Q: The target's N-terminal methionine lies in the binding site, between helices on one side and C-terminal loops on the other. What surrounds it in this antibody Fv design against the bacterial protein Bll1572?
Target: MITREELYELVWSAPMIKVAEKFDVSGSYLARVCTALRVPRPERGYWAKLAVGKAPKRPALPEPQPGDPIVWSRTDEL
Starting Fv: VH: QVQLVESGGGLVKPGGSLRLSCVSSGFTDDNFLLSWVRQAPGGGLEWVANIGTYTDLTYYVDSVKGRFTSSRDNTKNSLFLQLNSLRAEDTGIYYCTRFNIRGSNWGQGTLVTVSS VL: DVVLTQSPLSLPVILGQPASISCRSSQSLVNRNGDTLFNWFQQRPGQSPRRLIYKVSNRASGVPERFSGSGSGTDFTLEISRVEAEDVGIYYCMQFSFPPFTFGQGTKVEIK

Computed backbone of the complex, before any changes:
Amino acid sequence: MITREELYELVWSAPMIKVAEKFDVSGSYLARVCTALRVPRPERGYWAKLAVGKAPKRPALPEPQPGDPIVWSRTDEL
Amino acid sequence: QVQLVESGGGLVKPGGSLRLSCVSSGFTDDNFLLSWVRQAPGGGLEWVANIGTYTDLTYYVDSVKGRFTSSRDNTKNSLFLQLNSLRAEDTGIYYCTRFNIRGSNWGQGTLVTVSS
Amino acid sequence: DVVLTQSPLSLPVILGQPASISCRSSQSLVNRNGDTLFNWFQQRPGQSPRRLIYKVSNRASGVPERFSGSGSGTDFTLEISRVEAEDVGIYYCMQFSFPPFTFGQGTKVEIK
Repeated sequence: MITREELYELVWSAPMIKVAEKFDVSGSYLARVCTALRVPRPERGYWAKLAVGKAPKRPALPEPQPGDPIVWSRTDEL
Repeated sequence: QVQLVESGGGLVKPGGSLRLSCVSSGFTDDNFLLSWVRQAPGGGLEWVANIGTYTDLTYYVDSVKGRFTSSRDNTKNSLFLQLNSLRAEDTGIYYCTRFNIRGSNWGQGTLVTVSS
Repeated sequence: DVVLTQSPLSLPVILGQPASISCRSSQSLVNRNGDTLFNWFQQRPGQSPRRLIYKVSNRASGVPERFSGSGSGTDFTLEISRVEAEDVGIYYCMQFSFPPFTFGQGTKVEIK
């Protein structure tokens, strides 16, 4: 089980494919998890821009709205 | 089964410090959240802090922010909780625990007593 | 913060009789995925808490069938169909649908 806050730190620390490997899921599946948890994720090309000092500022993690899920677990059908 | 063993509790005066440790016998492949939960003398349970499974991200309840620091050493299968500026209301049994959707593992707890 | 209010706080019971504990949440615990991350814990005398029920009504591994959970939204119930001597202890509701994770104040179950 992982919180939306930890997922946010992970997806802004490494490419989605690398983060998805930690959970044994596809990058596209992890992107759906980010959407469900309202976790912003890097846009296409972010890592290339970061390597040359041109990456945009990472967005803040938004406050949860009422009813927003706050945890995700691969093994528990979430 | 995963076993958790807390240590480092004791008697301390207000304003004092303690370092709690939690040693795990191992982890499953299941995703889990590592946490500190305390129990007041009246029995009330309070979630205190969590440590990220994959990051050094830590969470604290407002009542302990700035006073408590939690950390993790994966090479030693250990959690730590540094308790600073202790107050009488921090008195209780401190558990380390592993949570997921379906279950939890708890240690036996370590007693912290803050008294003049 | 989500406040969980248990009733009763003290529950004297008779061996072999049913027992029931209520927990009310200050807000709905159903998230946008339709999940309700509401739990019941048992703490026997001198022991650590253990999970009895997860996701409102599912028994955790190794929990006897005499324990059942029910409810929805804001109102939840733990039932013990026939109380046994080993059921003495404190029972807590707990939620982690929304931050911070919170517990009810506990219900002490004692044999009359």

A: Heavy-chain residues carry the prefix H:, light-chain residues L: and target residues none, with sequential numbering along each chain. Every structure and binding effect here comes from computation, not measurement. M1 lies against H:L33, H:F99, H:I101 and L:F96. CDR-H2 meets the helices around E6, CDR-H3 reaches D76, and the light chain follows the loop from G67 to V71.

Q: What does the mutation L:R32G in CDR-L1 do?

A: It is strongly disfavored by the calculation, with no reliable placement on the target. The arginine forms a salt bridge with D68, rests against P69 and makes a backbone hydrogen bond with G67. Glycine removes the charge and may also loosen the loop that presents this backbone.

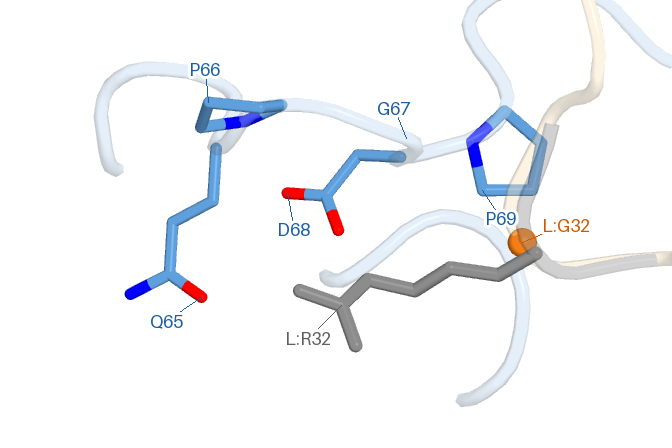
L:R32G near G67, D68 and P69, with the old side chain gray, the new one orange and target residues blue. Dashes in these pictures mark polar contacts in a single prediction; only those that persist from model to model count as bonds in the text.

Q: And L:F101Y in CDR-L3?

A: This mutant is predicted to destabilize the complex greatly, and its binding mode is uncertain. The phenylalanine only grazes I70 and V71, so contacts explain little. The added hydroxyl may be hard to accommodate in nonpolar surroundings.

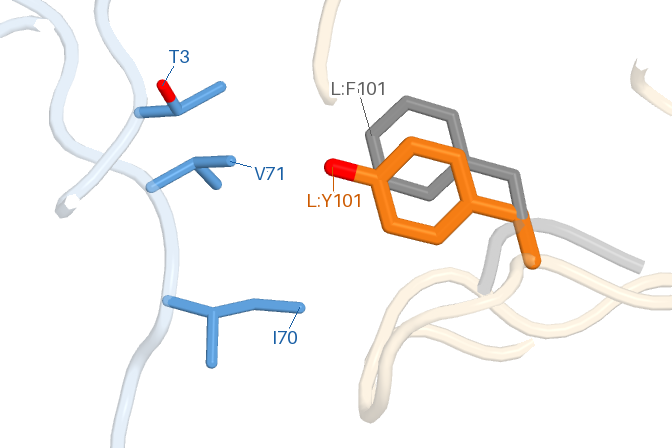
L:F101Y beside I70 and V71.

Q: How does H:D30R/H:G52I fare, across CDR-H1 and CDR-H2?

A: The calculation disfavors it heavily and finds no trustworthy pose. H:D30 has no lasting target contact, and H:G52 just brushes E6. Either the charge reversal or the branched side chain next to the E6-binding residues could be responsible.

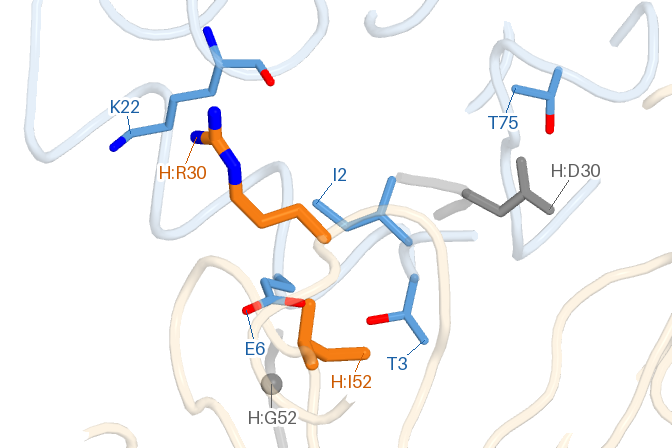
H:D30R/H:G52I laid onto the earlier design's pose, with T3, E6, K22 and T75.

Q: What about H:G52S alone?

A: It too is strongly disfavored, with no dependable pose. Since even serine fares badly, this spot near E6 may lack room for a side chain or need a backbone shape that suits glycine.

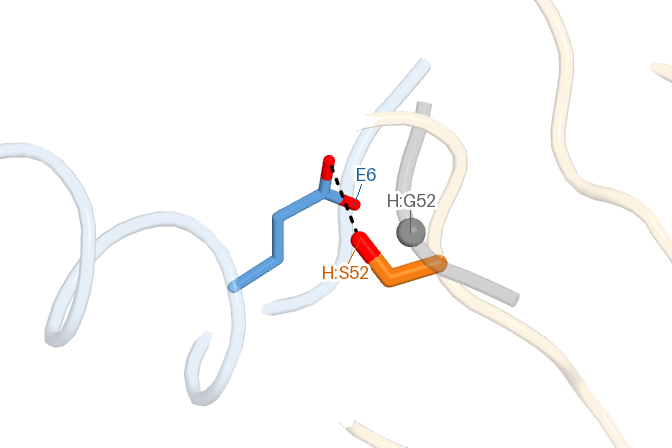
H:G52S near E6.

Q: What happens with H:N50I/H:R102T, in CDR-H2 and CDR-H3?

A: The complex is predicted to be less stable, and its arrangement is unclear. H:N50 makes no consistent target contact, while H:R102 lies against D76. Threonine lacks the reach and charge that suit an aspartate, though the isoleucine could also be at fault.

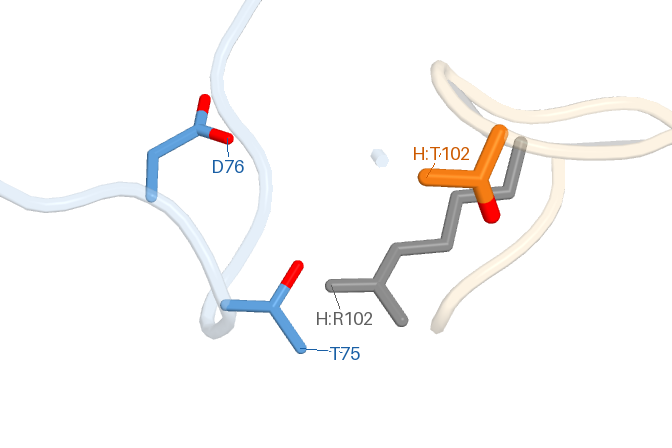
H:R102T near T75 and D76.

Q: And H:T53Q/L:D35K, in CDR-H2 and CDR-L1?

A: This pair is favored by the calculation and becomes the best design so far. H:Q53 keeps the threonine's backbone hydrogen bond to E6. Where L:D35 only skims L78, the lysine hydrogen bonds to the E77 backbone. H:I101 also gains S73 and H:R102 bonds to the T75 backbone, while H:L33 loses T3. A positive charge plausibly suits this acidic tail, but neither mutation is seen alone.

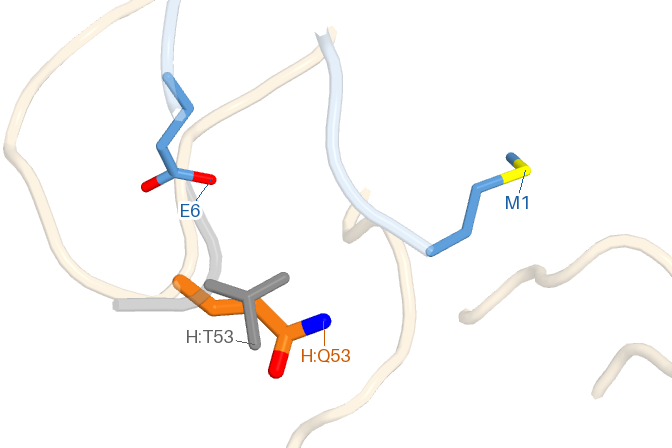
H:T53Q with M1 and E6.

Q: On that background, what does H:F32L/H:T55Y do?

A: A large destabilization is predicted, without a settled pose. H:F32 hardly reaches M1, but H:T55 hydrogen bonds to E6 through both backbone and side chain and sits against L10. Tyrosine probably cannot reproduce that compact fit, although losing the H:F32 ring may also matter.

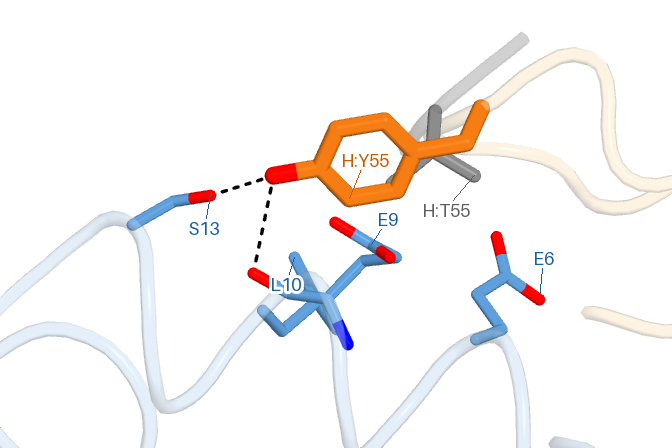
H:T55Y among E6, E9, L10 and S13.

Q: What does L:R32G do in the current design?

A: Again it is strongly disfavored, and the pose is unresolved. Here the arginine sits near the like-charged R38, yet its D68 salt bridge and G67 backbone bond appear to outweigh any repulsion.

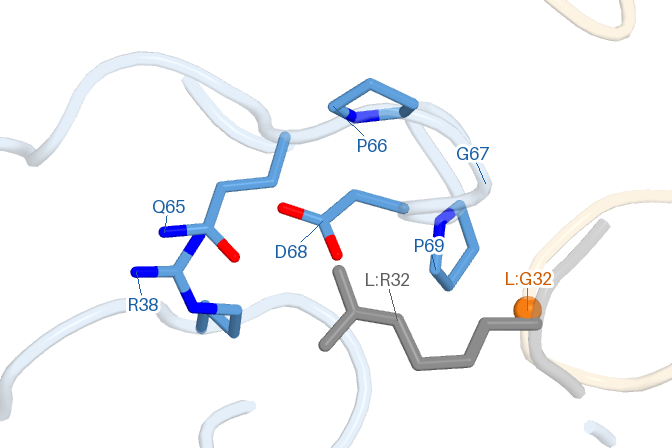
L:R32G with R38, G67, D68 and P69.

Q: How about H:L57Y/H:R102L?

A: The calculation disfavors it. The tyrosine keeps the leucine's contact with E5 but trades E6 for E9. H:L102 gives up the arginine's bond to the T75 backbone and finds no regular partner. New contacts from H:N31 to S73 and from H:L33 to I2 and T3 apparently fail to compensate.

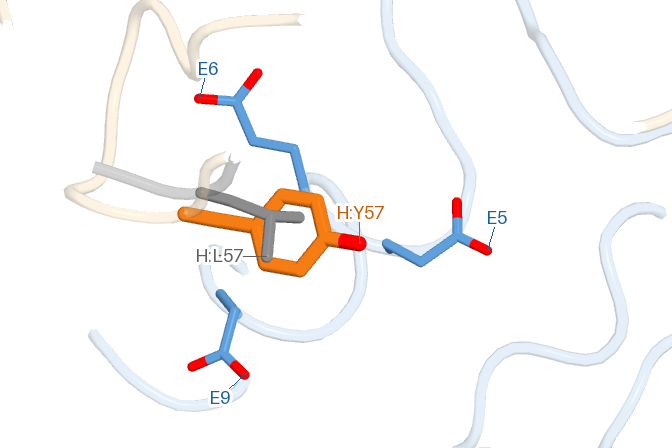
H:L57Y beside E5, E6 and E9.

Q: And the larger aromatics of H:L33F/L:F96W?

A: They are predicted to destabilize the complex. H:F33 adds T3 and V71 to its M1 contact, while L:W96 keeps M1 but loses V71. The backbone bond with M1 shifts from H:N31 to H:D30, and H:N31 bonds to S73 and T75. H:L57 loses E6 and H:I101 loses S73. The extra bulk around M1 may displace its neighbors.

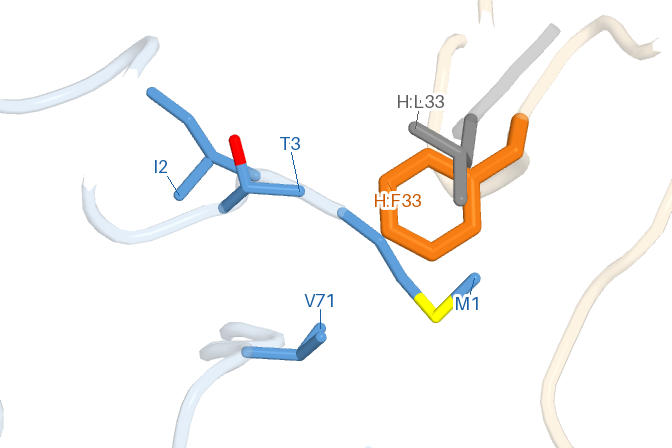
H:L33F with M1, T3 and V71.

Q: What comes of L:P99Q in CDR-L3?

A: It is predicted to stabilize the complex greatly and is carried forward as the best design so far. Glutamine lies against I70, as proline does. H:L33 regains T3 and L:R32 is no longer close to R38, while the H:R102 bond to T75 and the L:F98 contact with G67 disappear. These changes do not clearly explain so large a gain; removing proline may let the loop settle better.

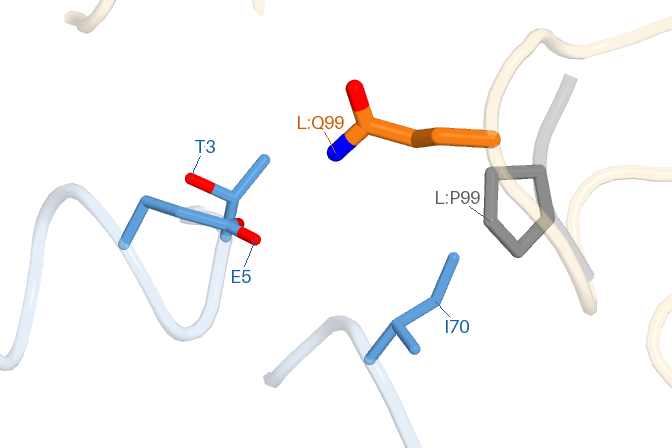
L:P99Q near T3, E5 and I70.

Q: What about H:Y54M/H:L57N in CDR-H2?

A: This mutant is disfavored. Methionine retains the backbone bond to E6 and touches L10, K22 and F23, but loses the tyrosine's packing with I2 and E6. Asparagine still meets E5 and E6. H:T55 gains E9, while H:N31 loses a bond to M1 and L:R32 loses packing with R38 and P69. Reduced nonpolar surface against the helices is a possible cause.

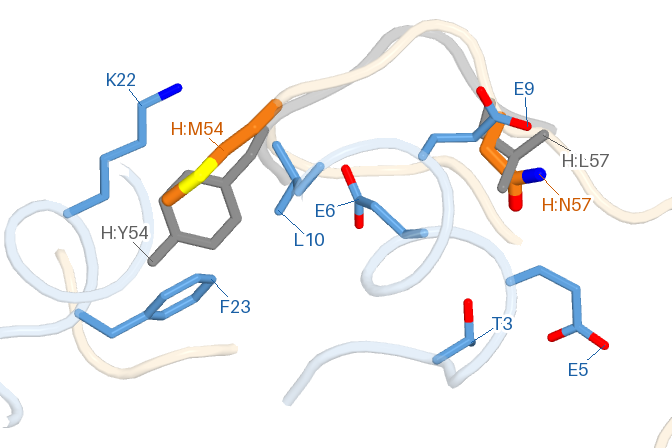
H:Y54M/H:L57N with E5, E6, L10, K22 and F23.

Q: And H:Y54F by itself?

A: Predicted stability is essentially unchanged, so the tyrosine stays. Phenylalanine keeps the same contacts as methionine does, and H:R102 regains its T75 bond. The hydroxyl and the I2 contact seem dispensable, which suggests that the previous mutant suffers from losing the ring, from H:L57N, or from both.

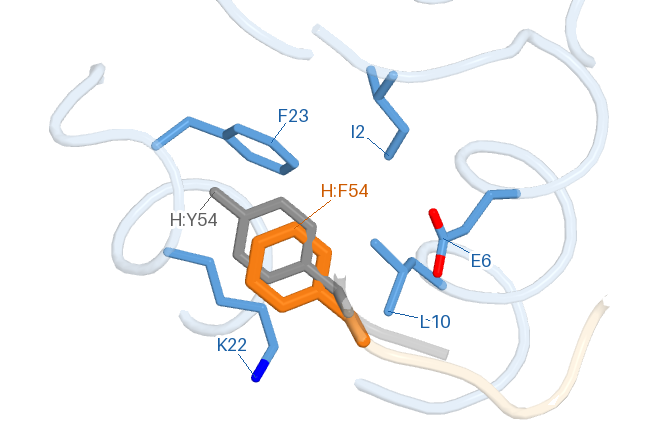
H:Y54F with I2, E6, L10, K22 and F23.

Q: How does L:S97T/L:Q99L do?

A: Destabilization is predicted. Leucine meets I70 as glutamine does, while threonine keeps the serine's faint contact with I70 but not with D68. L:R32 swaps a hydrogen bond to the A36 backbone for one to P66 and leaves R38 and P69, while H:I101 gains M1 and H:R102 gains T75. Contacts give no clear cause, but simply lacking proline does not seem sufficient.

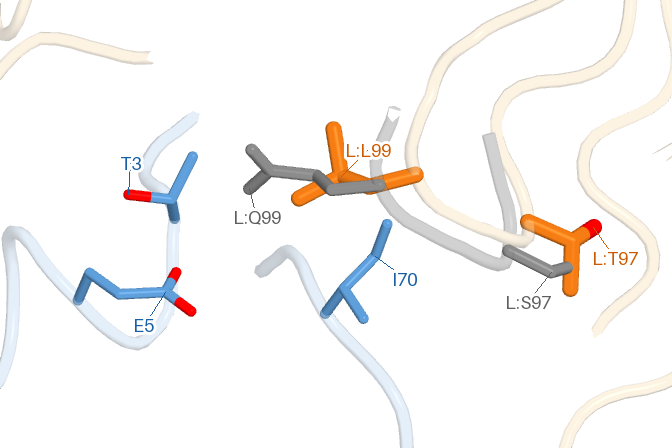
L:S97T/L:Q99L near T3, E5 and I70.

Q: What does H:N31S do in CDR-H1?

A: The calculation is indifferent, and it is not kept. Serine preserves the hydrogen bonds to the M1 backbone and touches F23 in place of R74. H:D29 bonds to R74 and H:D30 to T75, while H:R102 loses its D76 salt bridge. These shifts may cancel out.

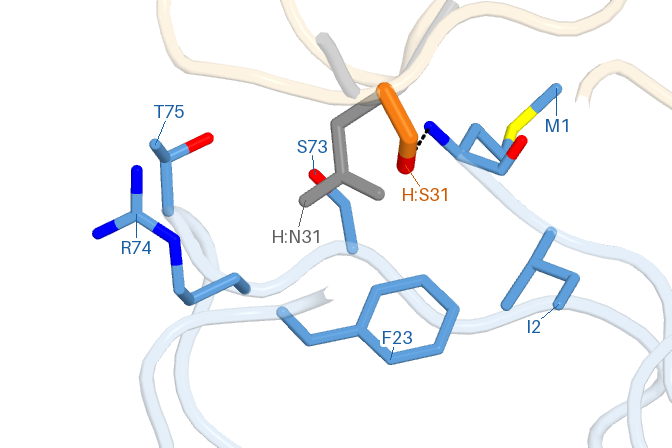
H:N31S with M1, F23, R74 and T75.

Q: And L:K55R in CDR-L2?

A: It has little predicted effect, so lysine remains. Arginine loses the lysine's D76 salt bridge and finds no stable partner, but H:D29 pairs with R74. With H:R102 and L:K35 also beside D76, this one bridge may be expendable.

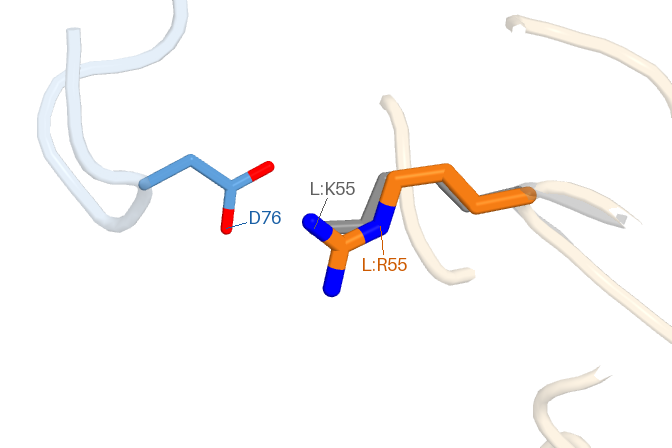
L:K55R near D76.

Q: What about H:F99M/L:K35H?

A: It is neither favored nor disfavored, and is set aside. Methionine touches M1 more lightly than phenylalanine does. Histidine keeps the E77 backbone bond but not the D76 salt bridge, which H:R102 also loses. H:L33 trades T3 for a backbone bond with M1, H:Y54 loses packing with E6, and L:K55 lies against D76. The tail seems to tolerate fewer charge pairs.

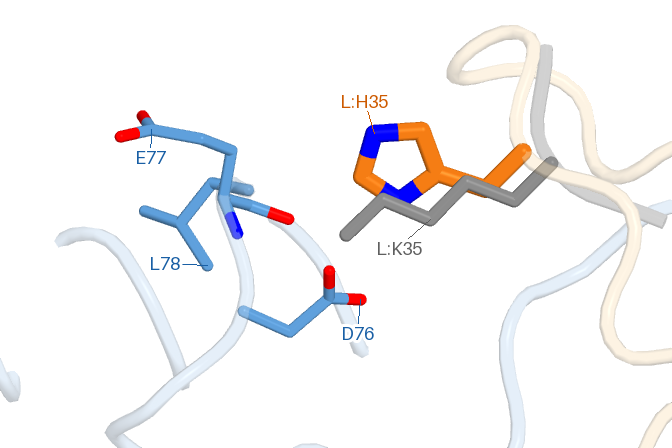
L:K35H with D76, E77 and L78.

Q: And H:N31D/L:F98R?

A: It is predicted to stabilize the complex and becomes the best design so far. Aspartate keeps the asparagine's bonds to M1 and adds hydrogen bonds to S73, T75 and the R74 backbone. Arginine, like the phenylalanine, only skirts the loop around G67 and I70. H:I101 gains M1, H:R102 gains T75 and L:N33 gains P69. A carboxylate accepting bonds from the tail is an attractive explanation, but L:F98R may contribute.

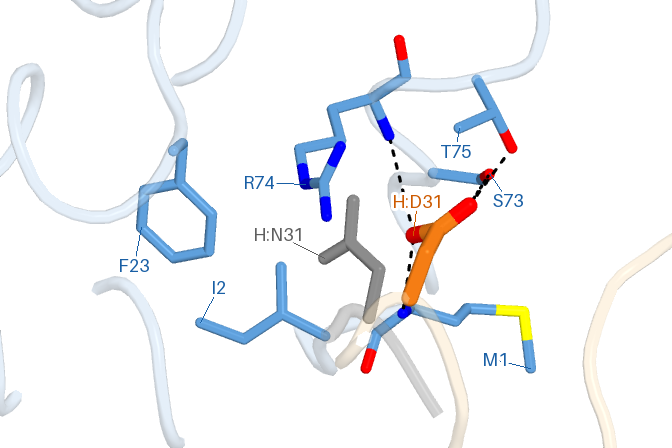
H:N31D with M1, S73, R74 and T75.

Q: Which design is best overall?

A: That last one, carrying H:N31D/H:T53Q/L:D35K/L:F98R/L:P99Q. The calculation strongly favors it over the start and is confident of its interface.
Final Fv: VH: QVQLVESGGGLVKPGGSLRLSCVSSGFTDDDFLLSWVRQAPGGGLEWVANIGQYTDLTYYVDSVKGRFTSSRDNTKNSLFLQLNSLRAEDTGIYYCTRFNIRGSNWGQGTLVTVSS VL: DVVLTQSPLSLPVILGQPASISCRSSQSLVNRNGKTLFNWFQQRPGQSPRRLIYKVSNRASGVPERFSGSGSGTDFTLEISRVEAEDVGIYYCMQFSRQPFTFGQGTKVEIK

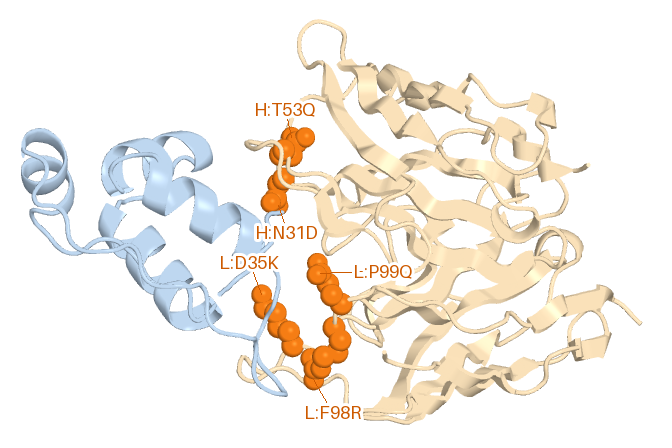
The whole final complex, with the target pale blue, the binder pale orange and side chains that differ from the start as orange spheres.

Q: What does this target want from a binder?

A: The predictions favor a nonpolar pocket for M1, formed by H:L33, H:F99, H:I101 and L:F96, with a small polar residue at H:31 bonding to its backbone. Aspartate there also engages S73 to T75. At the helices, they favor CDR-H2 backbone bonds to E6, glycine at H:52, threonine at H:55, leucine at H:57 and an aromatic ring at H:54 against L10 and F23.

The loop around D68 calls for arginine at L:32, with glutamine at L:99 beside I70. The acidic tail suits hydrogen bond donors such as H:R102 and L:K35, although individual D76 salt bridges look replaceable.

The clearest things to avoid are glycine at L:32, a side chain at H:52 and tyrosine at L:101. Paired mutations also argue, less directly, against bulk at H:55, larger rings around M1 and short uncharged replacements for H:R102.